How does an antibody grip a surface that mixes positively charged side chains, exposed backbone and a greasy patch? Each calls for different chemistry, and all meet at this site on a MoaD/ThiS family protein from Ignisphaera.

Target sequence: MPKILLMGSLRNIFGCAEISLDETKEMSFTELIRKLCAKDKRFEQIFEPNGAPRPGYLVLVDQVDVRIFDDMSKILVKSESVITIIPVVHGG

Starting antibody variable domains: VH: EVQLVESGGGLVQPGGSLRLSCAASGFTISLHVIHWVRQAPGKGLEWVAGIDPGEGSTYYADSVKGRFTISADTSKNTAYLQMNSLRAEDTAVYYCARFGDEFIPGFAYWGQGTLVTVSS VL: DIQMTQSPSSLSASVGDRVTITCRASQFVDSVFLAWYQQKPGKAPKLLIYGADTLASGVPSRFSGSGSGTDFTLTISSLQPEDFATYYCQQNDNSVWTFGQGTKVEIK

Predicted complex (target, then binder):
Amino acid sequence: MPKILLMGSLRNIFGCAEISLDETKEMSFTELIRKLCAKDKRFEQIFEPNGAPRPGYLVLVDQVDVRIFDDMSKILVKSESVITIIPVVHGG
Amino acid sequence: EVQLVESGGGLVQPGGSLRLSCAASGFTISLHVIHWVRQAPGKGLEWVAGIDPGEGSTYYADSVKGRFTISADTSKNTAYLQMNSLRAEDTAVYYCARFGDEFIPGFAYWGQGTLVTVSS
Amino acid sequence: DIQMTQSPSSLSASVGDRVTITCRASQFVDSVFLAWYQQKPGKAPKLLIYGADTLASGVPSRFSGSGSGTDFTLTISSLQPEDFATYYCQQNDNSVWTFGQGTKVEIK
């Protein structure tokens, strides 16, 4: 089961530290984000409609920042993948 | 099954102290934000405090800041509300509560509540 | 701080009536953070609706929610005997959890 780890203030927004996804098929990162936003509008605070993280969020798939890829639709999310979402706070 | 059980309520004089407990079962509190919500007799619901035990972050309503301290002991799977400098207006039923499971942004889980009476 | 004001504070209705309760926020609230609760005397509140319009598990389809921005509505399409209770709206935006003052629905 892929897993989302939530850090910092996201834990208040979601009420929890992690979300286990009931997905048995591999899919692209952008397809997964689209599904998440359709299921839970709170993810629209984190992601733009195209699946890109909004400013102020660091998003890792298996410890790798999704922004280093030139095409996030090619990032594969596997059943054991861990997606980590970290709010970036400057100055507090 | 997810359960929250409050305890520690009772009668206390103004200026006194009381510690409430919220014992959790069916989930690990270090993975969730735990809240206290109170209700004065015949009145509405008032959020009091919240804790993220995994990161140690705490949040308070202005009405209780400086007087109440929320804490947790993850080894006992229990959250606490230390209430100091109690006032008559703190008289209420105190509930602990948690958001629903994945994708539910609302308090789906509540305890039965514990009554705190602050009276001379 | 976001204040939540419910209207009316109380109402009397008969079984089968359509009931509408409104909740107004003092500033914009993203609807994803808007919830409705039912509470009967001596009981803990029960989550009815989250995300302004999504029914919680086990909640009858006669309940519905709508609205956005500052104005939100809970509707009971045909009031049943078990629906006589107090209803609360709540927002949880900005790490501040604020309830409305409640609306008591009583038997006429």

Every structure and outcome here is a model's prediction, and none comes from an experiment. Numbering runs sequentially along each chain. Binder residues are marked heavy or light, and all others are the target's. Each candidate is compared with the reference, the best design so far.

## Four substitutions, both chains

What follows from V to I at position 33, E to G at 102 and I to N at 104 in the heavy chain, with V to D at light position 32? Heavy V33 hydrogen-bonds backbone to backbone with target G15, heavy E102 rests against I19, heavy I104 grazes R42, and light V32 meets K41 and R42.

Predicted affinity falls sharply, and no reliable pose emerges. Glycine may loosen the third heavy loop, but no single substitution can be blamed.

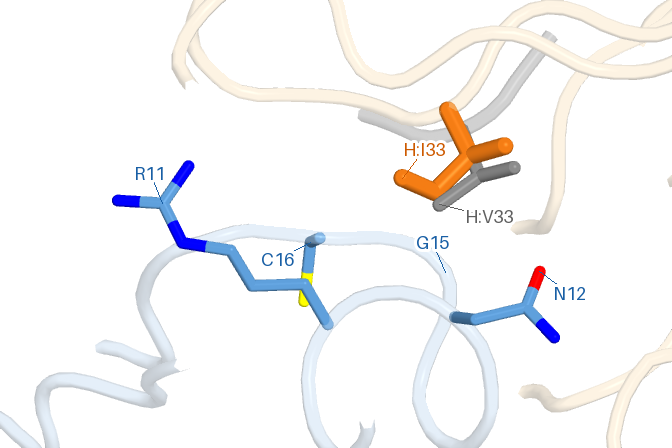
V to I at heavy position 33 near target G15 and C16, with the old side chain gray, the new orange and the target blue. Only one of the repeated predictions is pictured each time, with dashes for its possible hydrogen bonds; only those that persist from model to model count as bonds in the text.

## Proline and a smaller ring

What about E to P at heavy position 102 and W to F at light position 97, where the old residues touch target I19 and N12 respectively?

The pair is predicted to stabilize the complex and becomes the reference. Proline keeps the I19 contact, while phenylalanine only brushes N12 and heavy Y59 loses its hydrogen bond there. The contacts do not explain the gain; perhaps proline stiffens the loop usefully.

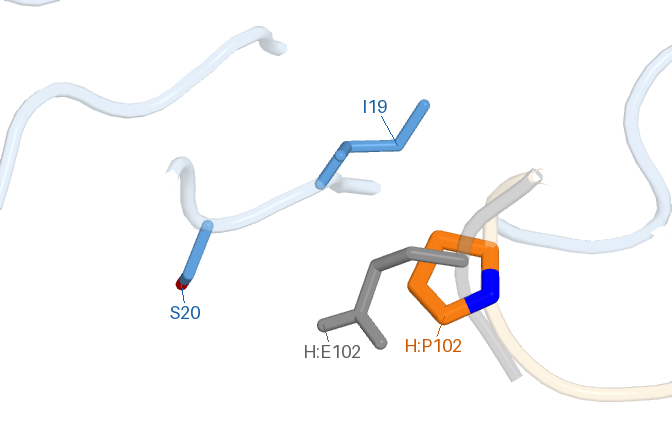
E to P at heavy position 102, beside target I19 and S20.

## Close chemical relatives

How do D to N at position 52, Y to F at 59 and F to Y at 103 in the heavy chain fare, with S to N at light position 95? Heavy D52 forms a salt bridge with target R11, heavy Y59 and light S95 border N12, and heavy F103 nestles among I19, L36, K39, D40 and F43.

They are predicted to destabilize the complex greatly, leaving its arrangement uncertain. Similar shapes can hide different chemistry: the lost charge or a hydroxyl in the greasy patch could be responsible.

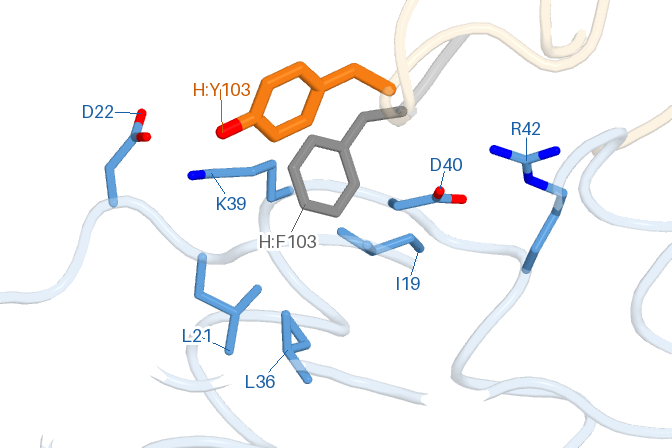
F to Y at heavy position 103, laid onto the reference pose near target I19, L36 and D40.

## Moving charges

What happens with D to K at heavy position 52 and G to D at heavy position 54? The original aspartate pairs with target R11, which the glycine hardly reaches.

Predicted affinity drops steeply, with no dependable pose. Lysine probably repels R11, and the relocated acid apparently cannot compensate.

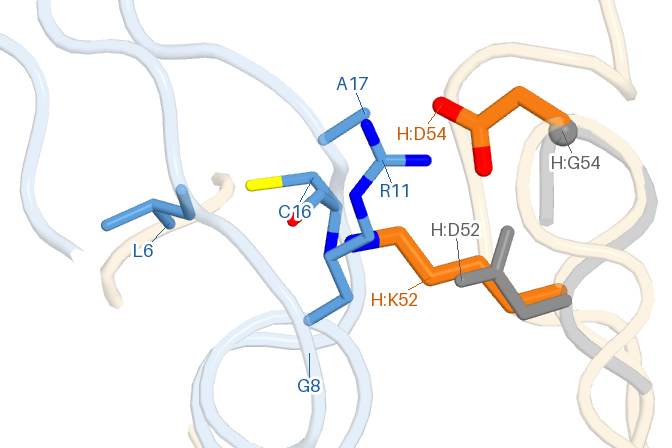
D to K at heavy position 52 and G to D at 54, laid onto the reference pose near target R11.

## Relocating a proline

Where do V to F at position 33, P to G at 102 and I to P at 104, all heavy, lead? The old residues contact target G15, I19 and, faintly, R42.

They bring a large fall in predicted affinity, and the binder cannot be placed with confidence. Crowding near G15 or a reshaped loop might be the cause.

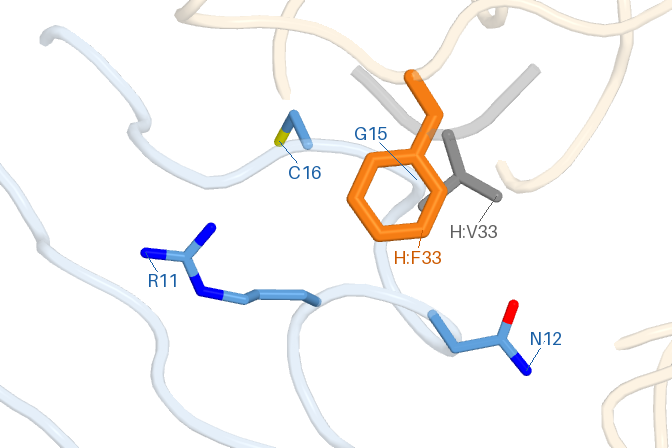
V to F at heavy position 33, near target G15 and C16.

## Around the margins

Do S to A at position 57 and G in place of A at 108 in the heavy chain matter, alongside N to F at 92 and F to Y at 97 in the light? Light F97 skims target N12, and the others have no lasting contact.

Predicted affinity rises, and all four are carried forward. Light F92 now grazes I13, while light Y97 still skims N12. Such faint contacts explain little, so the benefit may be indirect.

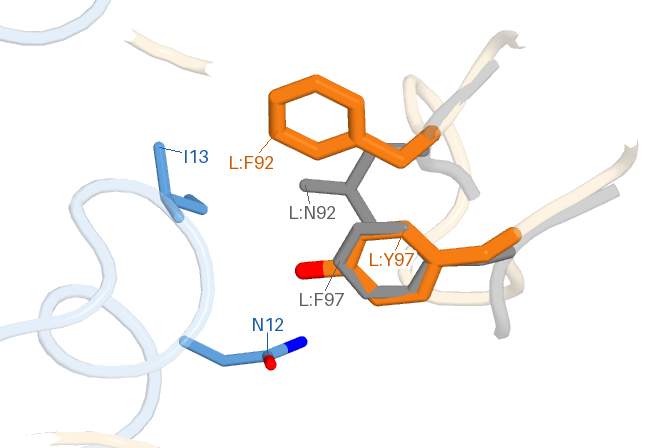
N to F at light position 92 and F to Y at 97, beside target N12 and I13.

## Three aliphatic side chains

What comes of L to I at position 31, G to L at 54 and P to A at 105 in the heavy chain? Heavy L31 bonds to the backbone of target A17 and touches E18, the glycine brushes R11, and the proline lies against R42.

Predicted affinity is about unchanged, so the reference stays. Isoleucine adds packing against A17, leucine leans on R11 and alanine retains R42, but a backbone hydrogen bond between heavy P102 and R42 disappears. Gains and losses may cancel.

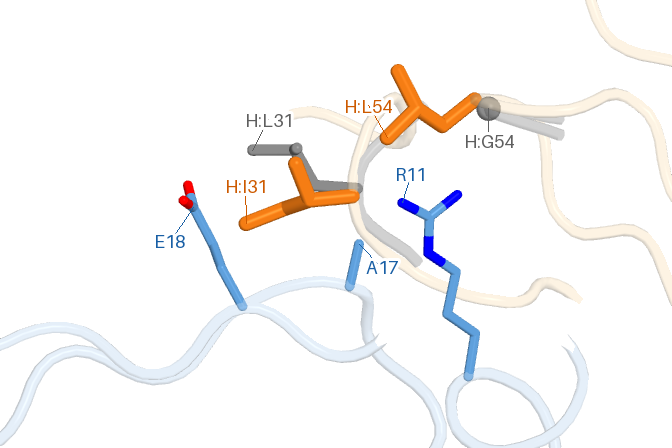
L to I at heavy position 31 and G to L at 54, near target R11, A17 and E18.

## Polar to aromatic

How does the site receive D to W at heavy position 52 and S to Y at light position 95? The aspartate bridges to target R11, and the serine just reaches N12.

Strong destabilization is predicted, without a trustworthy pose. Losing the charge pair is a likely reason, though either ring could also crowd the interface.

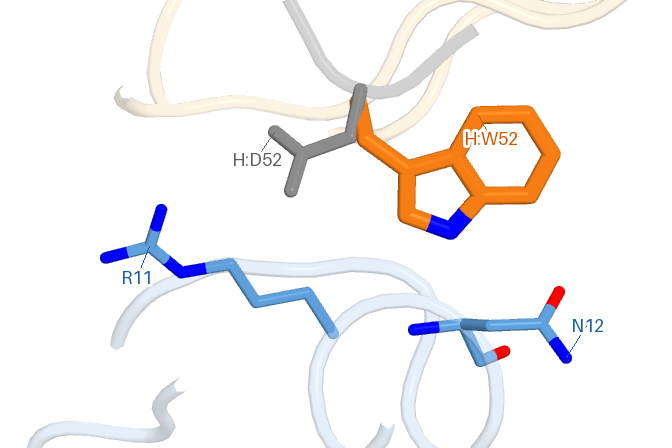
D to W at heavy position 52, beside target R11 and N12.

## Redistributing rings

What about D to Y at position 52, F to W at 103 and P to W at 105 in the heavy chain, plus Y to T at light position 97? In order, the old residues meet target R11, the patch around I19, R42 and, lightly, N12.

Predicted affinity plunges, and the pose is unresolved. Every candidate so far that replaces heavy D52 fares this way, suggesting that its salt bridge matters, although none changes it alone.

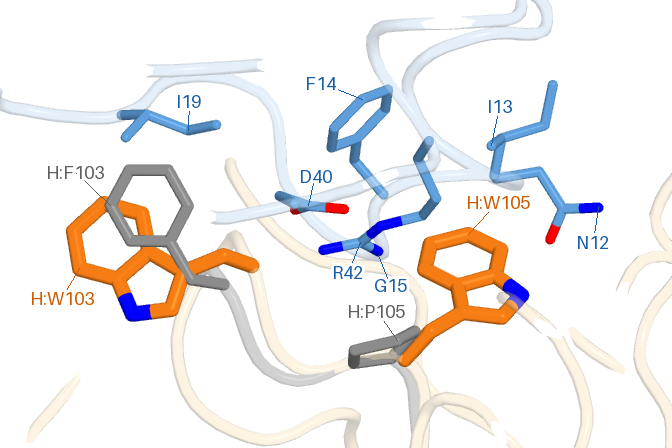
F to W at heavy position 103 and P to W at 105, laid onto the reference pose near target I19, D40 and R42.

## Two histidines and a tyrosine

What results from E to H at heavy position 55, with F to Y at 92 and Y to H at 97 in the light chain? Heavy E55 forms a salt bridge with target R11 and bonds to the G8 backbone, while the light residues graze I13 and N12.

The candidate is predicted to destabilize the complex severely. Heavy H55 hydrogen-bonds to R11, light Y92 bonds to the I13 backbone, and light H97 stays marginal. The new bonds seemingly cannot repay the lost salt bridge and G8 bond.

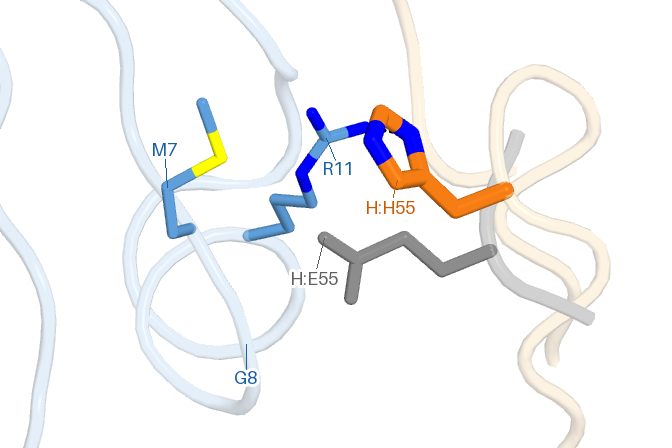
E to H at heavy position 55, near target M7, G8 and R11.

## Serine, asparagine and tryptophan

Which way do P to S at heavy position 105, D to N at light position 30 and Y to W at light position 97 move things? The proline touches target R42, while the others scarcely reach Q45 and N12.

Predicted affinity rises, making this the reference. Serine keeps the R42 contact, neither light residue touches the target steadily, and the backbone hydrogen bond between heavy P102 and R42 goes. These contacts leave the improvement unexplained.

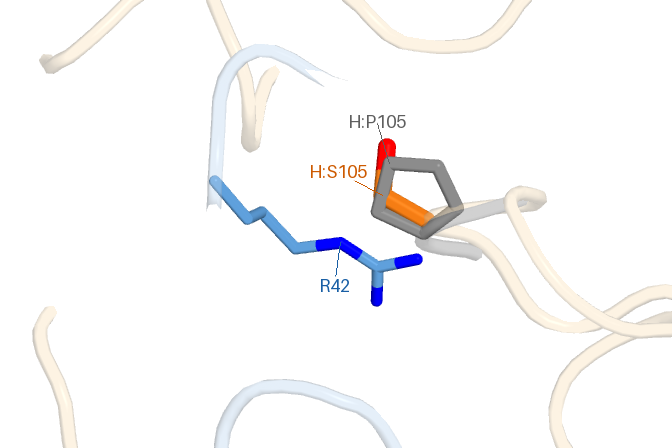
P to S at heavy position 105, beside target R42.

## Three glancing contacts

How much rides on S to Q at heavy position 30, I to P at heavy position 104 and S to T at light position 95? The heavy serine brushes target R11 and A17, the isoleucine R42, and the light serine N12.

A great deal does, for predicted affinity falls far. Glutamine and proline remain peripheral, and threonine loses N12. Heavy F103 gains a backbone hydrogen bond with R42, but heavy P102 leaves I19, hinting that the added proline distorts the loop.

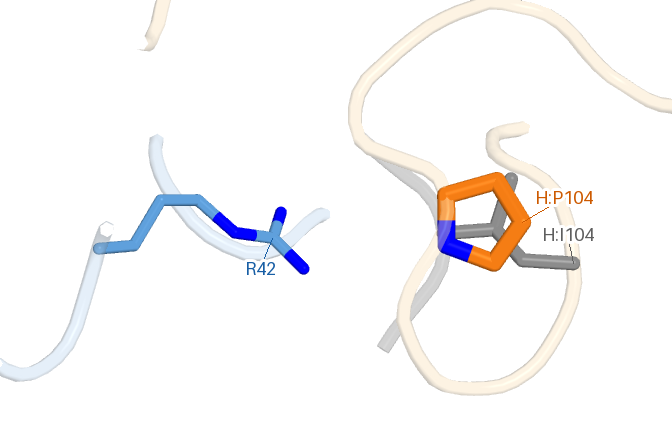
I to P at heavy position 104, beside target R42.

## One ring in, one out

What do L to Y at heavy position 31 and F to M at heavy position 103 do? The leucine lies along target A17 and E18, and the phenylalanine occupies the greasy patch.

The pair is predicted to destabilize the complex. Tyrosine preserves leucine's contacts, whereas methionine keeps D40 and F43 but loses I19, L36 and K39. A slender side chain probably fills this patch less well than a ring.

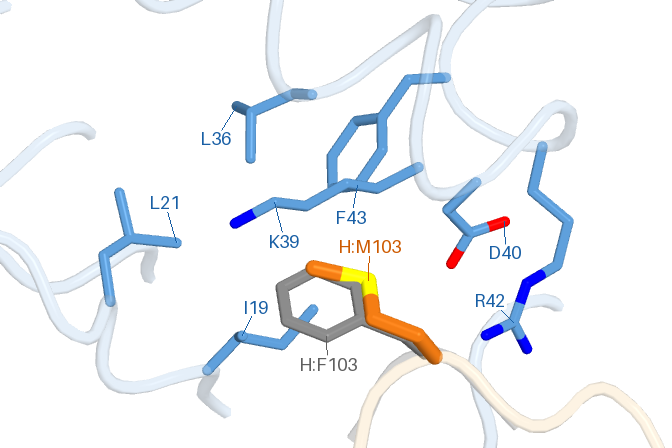
F to M at heavy position 103, among target I19, L36, K39, D40 and F43.

## Added hydrophobic bulk

What is the effect of G to F at heavy position 54 and V to I at light position 32? The glycine skims target R11, and the valine sits against K41 and R42.

The loss in predicted affinity is large. Phenylalanine presses on R11 and isoleucine extends to Q45, with some new packing elsewhere. However, heavy E55 loses its G8 bond and light F33 leaves R42, so the bulk may displace more useful contacts.

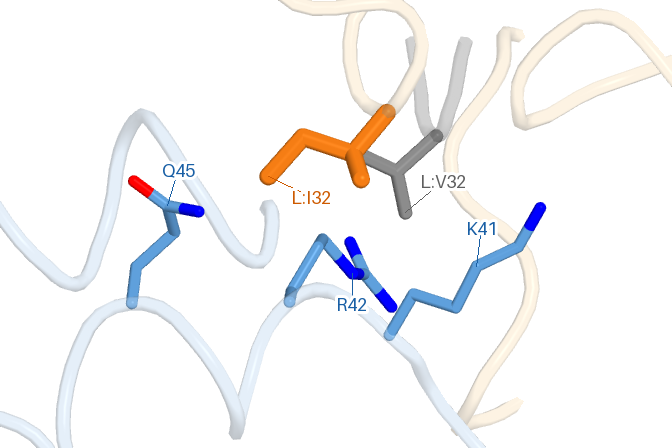
V to I at light position 32, near target K41, R42 and Q45.

## Neighbors of an arginine

What changes with S to D at heavy position 105 and F to H at light position 33? Both old residues touch target R42, and the phenylalanine also meets I13.

Predicted affinity holds roughly level, and the reference is retained. Aspartate forms a salt bridge with R42 and light G51 gains a backbone hydrogen bond with K41, but histidine lacks the I13 contact. Polar gains may merely offset lost hydrophobic packing.

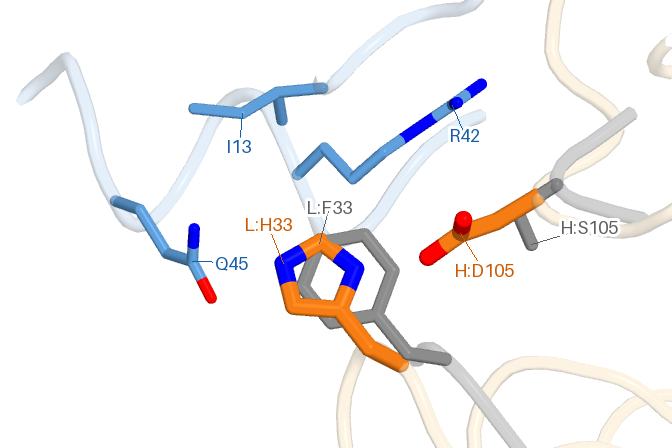
S to D at heavy position 105 and F to H at light position 33, near target I13 and R42.

## Larger side chains

How do H to Y at position 32, P to I at 102 and S to Q at 105 in the heavy chain perform, with V to W at light position 32? The histidine grazes target G15 and C16, the proline meets I19, the serine R42, and the valine K41 and R42.

Together they are predicted to destabilize the complex greatly. Yet tyrosine settles against C16, isoleucine keeps I19, glutamine hydrogen-bonds to D40 and tryptophan reaches Q45. The contacts offer no explanation, though losing proline's rigidity might contribute.

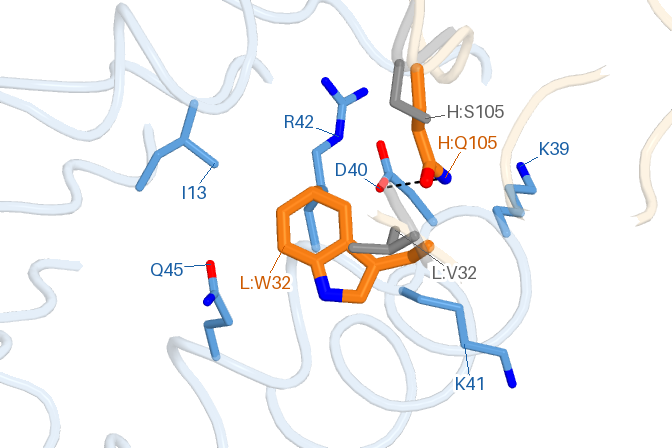
V to W at light position 32 and S to Q at heavy position 105, near target D40, R42 and Q45.

## What the predictions favor

The best design is the candidate that introduces heavy S105, with predicted affinity far above the start. It carries heavy A57, P102, S105 and G108 and light N30 and F92, with light position 97 back at tryptophan.

Its sequence: VH: EVQLVESGGGLVQPGGSLRLSCAASGFTISLHVIHWVRQAPGKGLEWVAGIDPGEGATYYADSVKGRFTISADTSKNTAYLQMNSLRAEDTAVYYCARFGDPFISGFGYWGQGTLVTVSS VL: DIQMTQSPSSLSASVGDRVTITCRASQFVNSVFLAWYQQKPGKAPKLLIYGADTLASGVPSRFSGSGSGTDFTLTISSLQPEDFATYYCQQFDNSVWTFGQGTKVEIK

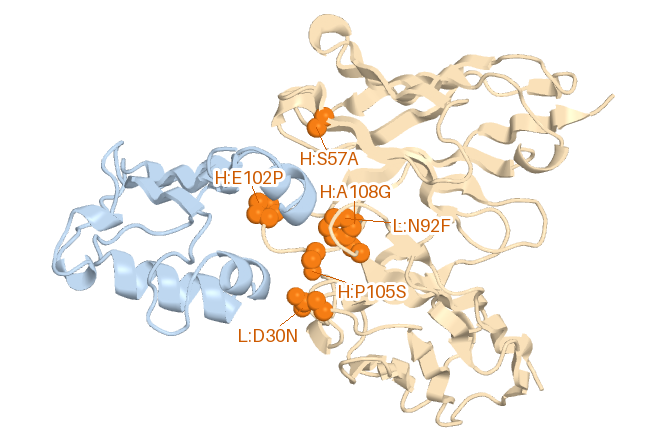
The whole final complex, with the target pale blue, the binder pale orange and side chains that differ from the start as orange spheres.

The predictions favor acids at heavy positions 52 and 55 facing target R11, and phenylalanine at heavy 103 against I19, L36 and F43. Heavy L31 and V33 supply backbone hydrogen bonds to A17 and G15, while heavy Y59 and F99 lay rings against N12 and F14. Light V32 and F33 provide nonpolar cover around I13, K41 and R42. Proline at heavy 102 and a compact residue at heavy 105 appear to suit the loop, although no substitution is tested alone.

The predictions argue against removing either acid, replacing heavy F103, putting glycine at heavy 102 or proline at heavy 104, and enlarging heavy V33 or light V32. Extra contacts alone are a poor guide to predicted affinity at this site.